# Designing a nanobody against a helix-turn-helix regulator

The target is a helix-turn-helix transcriptional regulator from Pseudoalteromonas, possibly just one domain of it.

Target sequence: MNINKDLLGIISTSKGAASIVKRKLDKKGINSSIAAHKIGVNPSTLSRFFNGSDLSISLAAKLSHHFGFDVETLFNLEAQKKAHAAKKLNID

Starting nanobody, numbered sequentially along the chain: QVQLQESGGGLVQAGGSLRLSCTYSGQTFVVLRAGWFRQAPGKERETVATIVIDDGRTQYADAVKGRFTISRDNAKDTVYLEMNSLKPEDTAVYYCASGSLGRGGRYELNWGQGTQVTVSS

Every structure and binding effect described here is computed, and none has been measured.

## CDR1 and CDR2

How does G26A+D54Y, one swap in each loop, compare with the starting design?

Prediction: The pair scores below it. Binder G26 only grazes target K24, whereas binder D54 hydrogen-bonds to target T13 and the backbone of S14. The variant cannot be placed reliably. A bulky ring may fit poorly against this target loop, but neither swap is isolated.

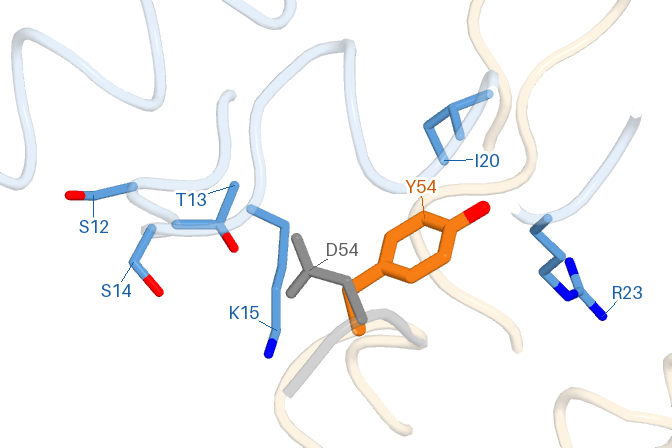
D54Y beside target T13, S14 and K15, with the old side chain gray, the new one orange and target residues blue. Only one of the repeated predictions is pictured each time, with dashes for its possible hydrogen bonds; some don't hold up in repeat predictions, and the text doesn't count them.

What does D54G do on its own?

Prediction: The modelled interaction gets weaker, and the binding position is uncertain. Glycine has no side chain to reach target T13 or S14, which suggests that the aspartate's hydrogen bonds help hold CDR2 in place.

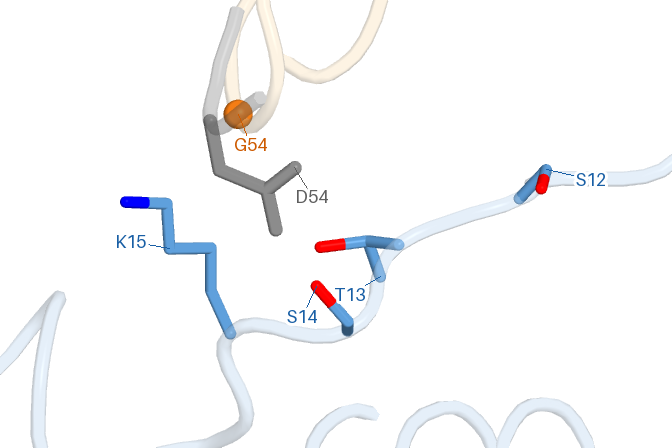
D54G with target residues S12 to K15.

## CDR3 and the region around target L7

What follows from E108S in CDR3?

Prediction: This swap is predicted to be advantageous and gives a new incumbent, the best design so far. Neither glutamate nor serine touches the target consistently, and binder R33 loses its contact with target D6. The contacts do not explain the gain.

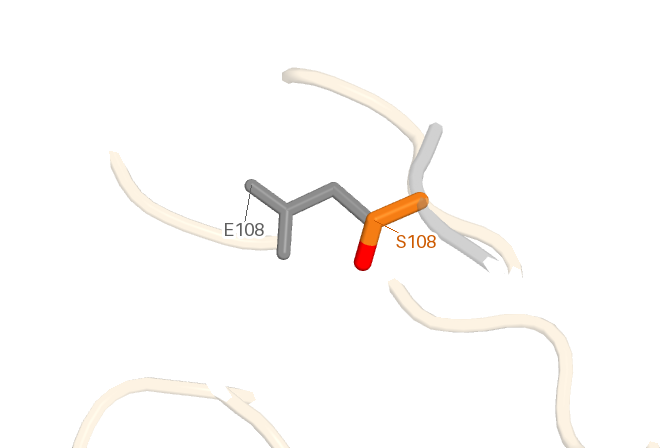
E108S, with no target residue near enough to draw.

How does the incumbent respond to R33N+D54Y, in CDR1 and CDR2?

Prediction: The result is a large predicted loss. In the incumbent, binder R33 rests against target L7, and binder D54 hydrogen-bonds to T13 and the backbone of S14 and K15. The variant has no dependable placement. Both swaps may remove useful contacts, but their shares cannot be separated.

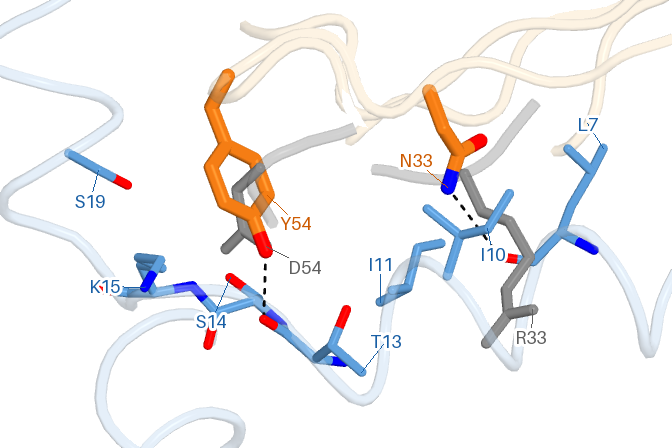
R33N+D54Y with target L7, I11 and T13 to K15.

What happens with G35H+Y107R, in CDR1 and CDR3?

Prediction: The modelled interaction gets stronger, and both swaps join the incumbent. Binder H35 sits against target L7, which glycine only brushed. Binder Y107 had hydrogen-bonded to the backbone of target L7 and L8 and lain against L8 and I11; arginine only skims L8, N76 and Q80.

Nearby, binder R33 gives up packing against L7 but gains backbone partners at target L8 and I11. Binder L32 moves from target I11 to T13, and binder D54 loses its hydrogen bond to T13. Better coverage of L7 may help, though neither swap can take the credit alone.

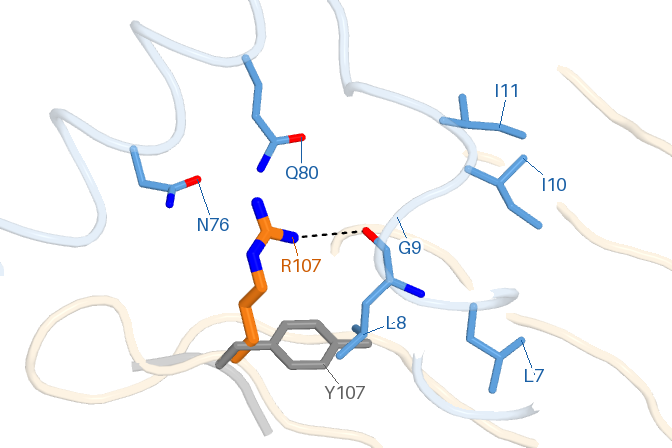
Y107R among target L7, L8, I11, N76 and Q80.

Where does R33I, in CDR1, leave the design?

Prediction: It scores below the incumbent. Binder R33 hydrogen-bonds to the backbone of target L7, L8 and I11, while isoleucine makes only a faint contact with G9. The binder shifts, and its V30, V52 and W111 lose target contacts. The exposed backbone probably needs a long hydrogen-bond donor.

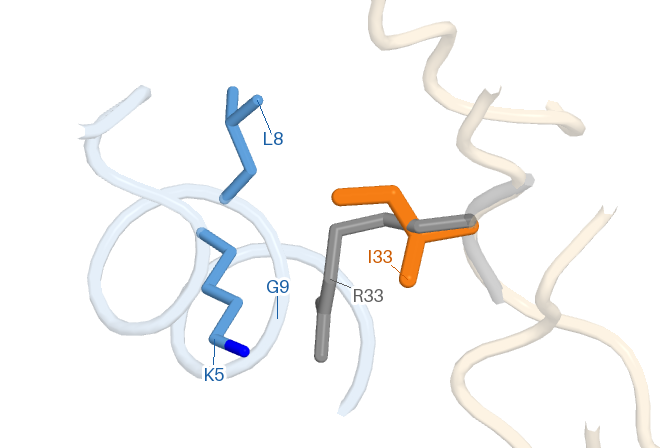
R33I near target K5, L8 and G9, with the old binder laid onto the new pose.

## CDR3 and CDR1 along the target's helices

What is the effect of S100I+G102A in CDR3?

Prediction: The pair is predicted to be severely damaging. Binder position 100 has no lasting target contact with either residue, and A102 keeps glycine's backbone hydrogen bond to target T73. Binder V30 loses its contact with T73, which hardly explains so large a drop. The added bulk may strain CDR3.

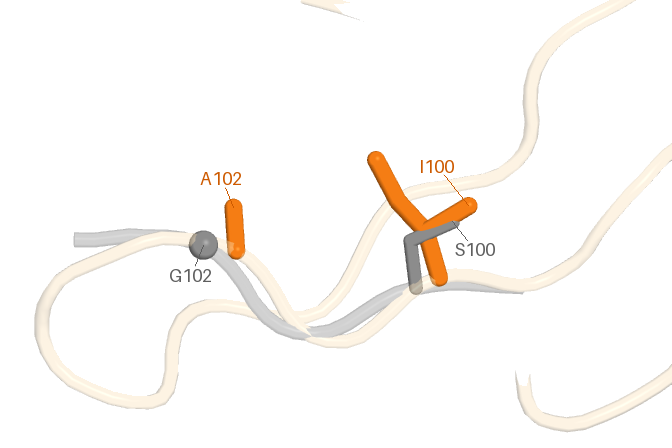
S100I+G102A, with no target residue within drawing range.

How does L32F+R107S, in CDR1 and CDR3, fare?

Prediction: It scores far below the incumbent and has no trustworthy binding position. Binder L32 had nestled against target T13, while binder R107 touched L8, N76 and Q80 only lightly. Phenylalanine may crowd the site, or arginine may matter more than its contacts suggest; this step cannot tell which.

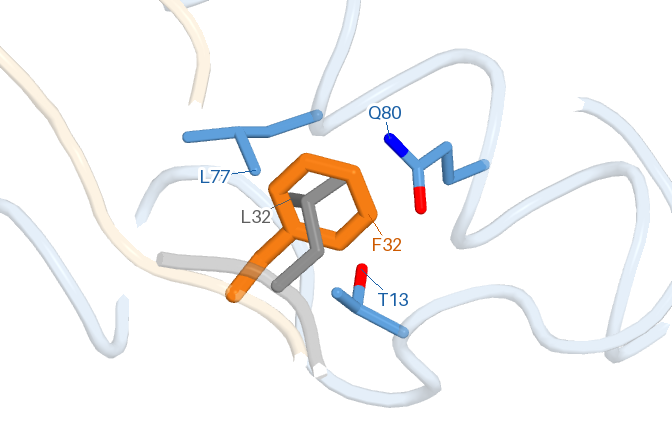
L32F with target T13, L77 and Q80.

What comes of F29D in CDR1?

Prediction: This is a predicted loss. Both side chains only brush target K24, and no salt bridge forms. The changes lie nearby: binder V30 loses target T73 and L77, and binder L32 trades T13 for S12, I20 and L77. Phenylalanine may support the loop shape that positions these neighbors.

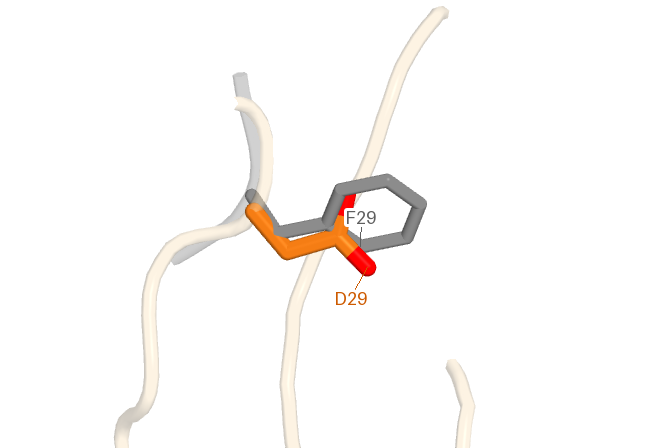
F29D, with no target residue close enough to appear.

How does the single CDR3 swap S100D compare?

Prediction: The modelled interaction gets much weaker. Binder S100 has no steady target partner, yet with aspartate the binder cannot be placed with confidence. Direct contacts give no explanation; the small, neutral serine may suit the fold of CDR3.

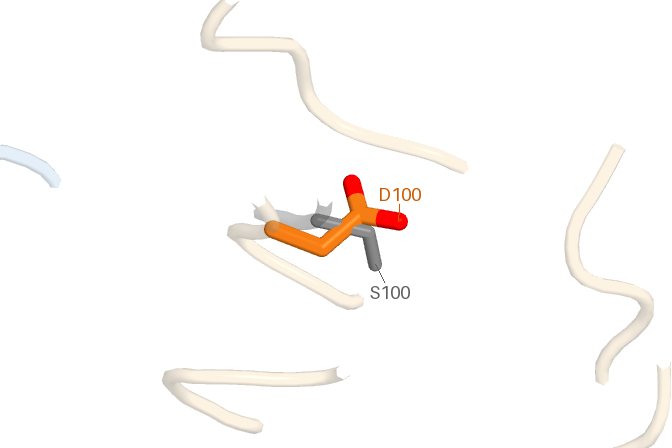
S100D, with no target residue in range.

## CDR2 and the target loop from I11 to K15

What does D54V do?

Prediction: It brings a large predicted loss and an unreliable pose. Binder D54 lies against target T13 and K15 and hydrogen-bonds to the backbone of S14 and K15. Valine is of similar size but nonpolar, so it presumably leaves those backbone groups without a partner.

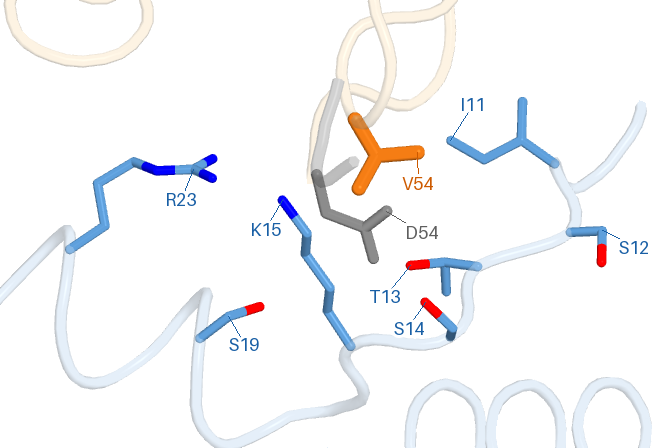
D54V beside target T13, S14 and K15.

What about D54E+G102R, in CDR2 and CDR3?

Prediction: The pair scores far below the incumbent, and its placement is unresolved. Glutamate keeps the charge of binder D54 but may overreach the target's S14 and K15 backbone. Arginine adds bulk where binder G102 hydrogen-bonds to target T73. Either could be responsible.

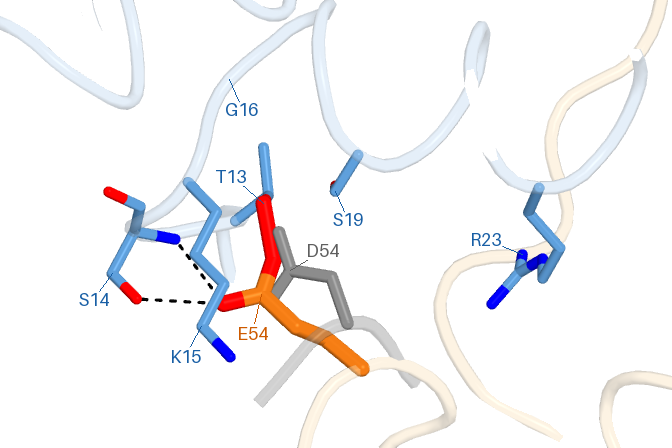
D54E near target T13 to G16.

How does R33G+R57G, in CDR1 and CDR2, turn out?

Prediction: It is predicted to be strongly damaging. Binder position 33 loses its hydrogen bonds to the backbone of target L7, L8 and I11, and merely grazes I11. Position 57 loses its bond to the backbone of target S12.

Binder L32 and V52 also leave target T13. New hydrogen bonds, from binder D54 to T13 and R107 to the I11 backbone, do not compensate. The arginines probably secure this loop, though their separate contributions are unknown.

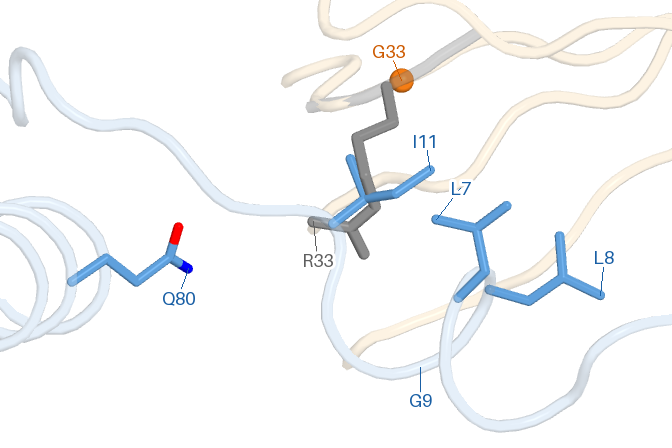
R33G with target L7, L8, G9 and I11.

Where does D54Q rank?

Prediction: The modelled interaction weakens sharply, with no dependable pose. Glutamine can form hydrogen bonds, but it is longer than aspartate and uncharged. Together with the other swaps at binder position 54, this suggests that the backbone of target S14 and K15 suits a short, negatively charged partner.

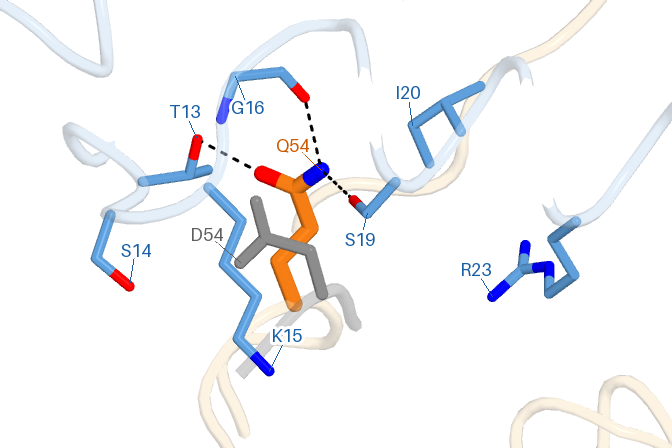
D54Q near target T13, S14, K15 and G16.

## CDR3 beside target L7

What does G99I change?

Prediction: It scores above the incumbent and is carried forward. Binder G99 had no consistent target contact, whereas isoleucine presses against target L7. Burying more of this hydrophobic side chain seems to outweigh the loss of binder R33's hydrogen bond to the target L8 backbone.

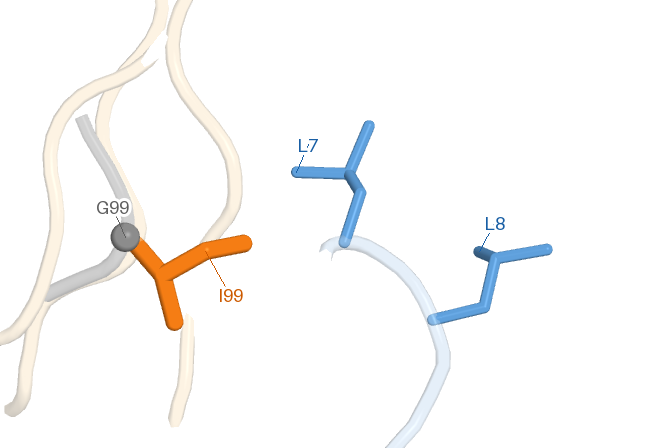
G99I beside target L7 and L8.

What is the outcome of L109F?

Prediction: The swap is predicted to be damaging. Binder L109 touches target L7, and phenylalanine keeps that contact while adding I3 and N4. Elsewhere, binder Q27 loses its backbone hydrogen bond to target K24, and binder R57 parts from target H84. The larger ring may nudge the whole binder out of its preferred position.

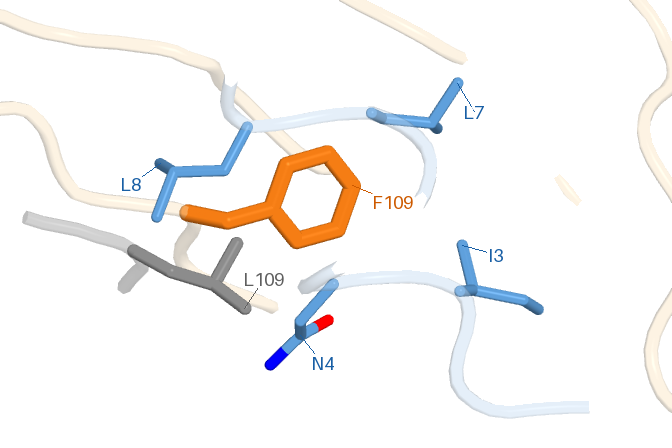
L109F with target I3, N4, L7 and L8.

## What the target wants from a binder

The best design carries G35H+G99I+Y107R+E108S. It is a large predicted gain over the start, with moderate confidence in the modelled interface.

Final sequence: QVQLQESGGGLVQAGGSLRLSCTYSGQTFVVLRAHWFRQAPGKERETVATIVIDDGRTQYADAVKGRFTISRDNAKDTVYLEMNSLKPEDTAVYYCASISLGRGGRRSLNWGQGTQVTVSS

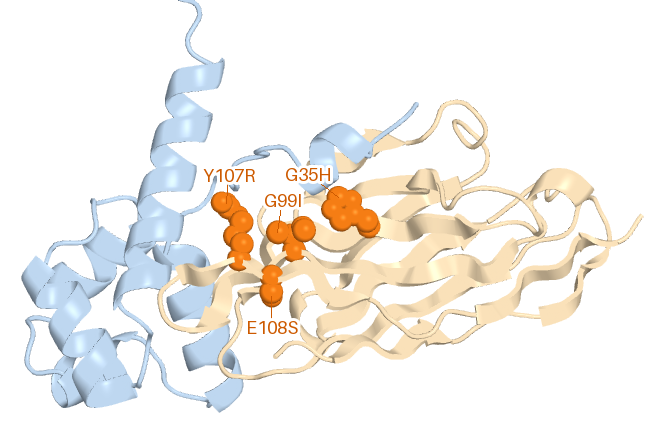
The final complex, with the target pale blue, the binder pale orange and side chains that differ from the start as orange spheres.

The predictions favor close packing around target L7, supplied by binder H35, F37, I99 and L109. Isoleucine beats glycine at position 99, while leucine beats phenylalanine at 109.

Along the target's loop, they favor polar side chains that reach the backbone: binder R33 for L7 and I11, R57 for S12, and above all the short, acidic D54 for S14 and K15. Every variant that replaces D54 or R33 scores lower.

On the target's helices, nonpolar binder V30 and L101 cover T73 and L77. The backbones of binder G102, G104 and G105 hydrogen-bond to target T73 and nearby D70, and binder D77 forms a salt bridge with target K27. Of these binder positions, only 102 is varied, and never alone.

The predictions argue against aspartate at binder positions 29 and 100 and, less clearly because the swaps are paired, against extra bulk at 32, 100 and 102. Even a residue with little direct target contact may be shaping a loop that binds.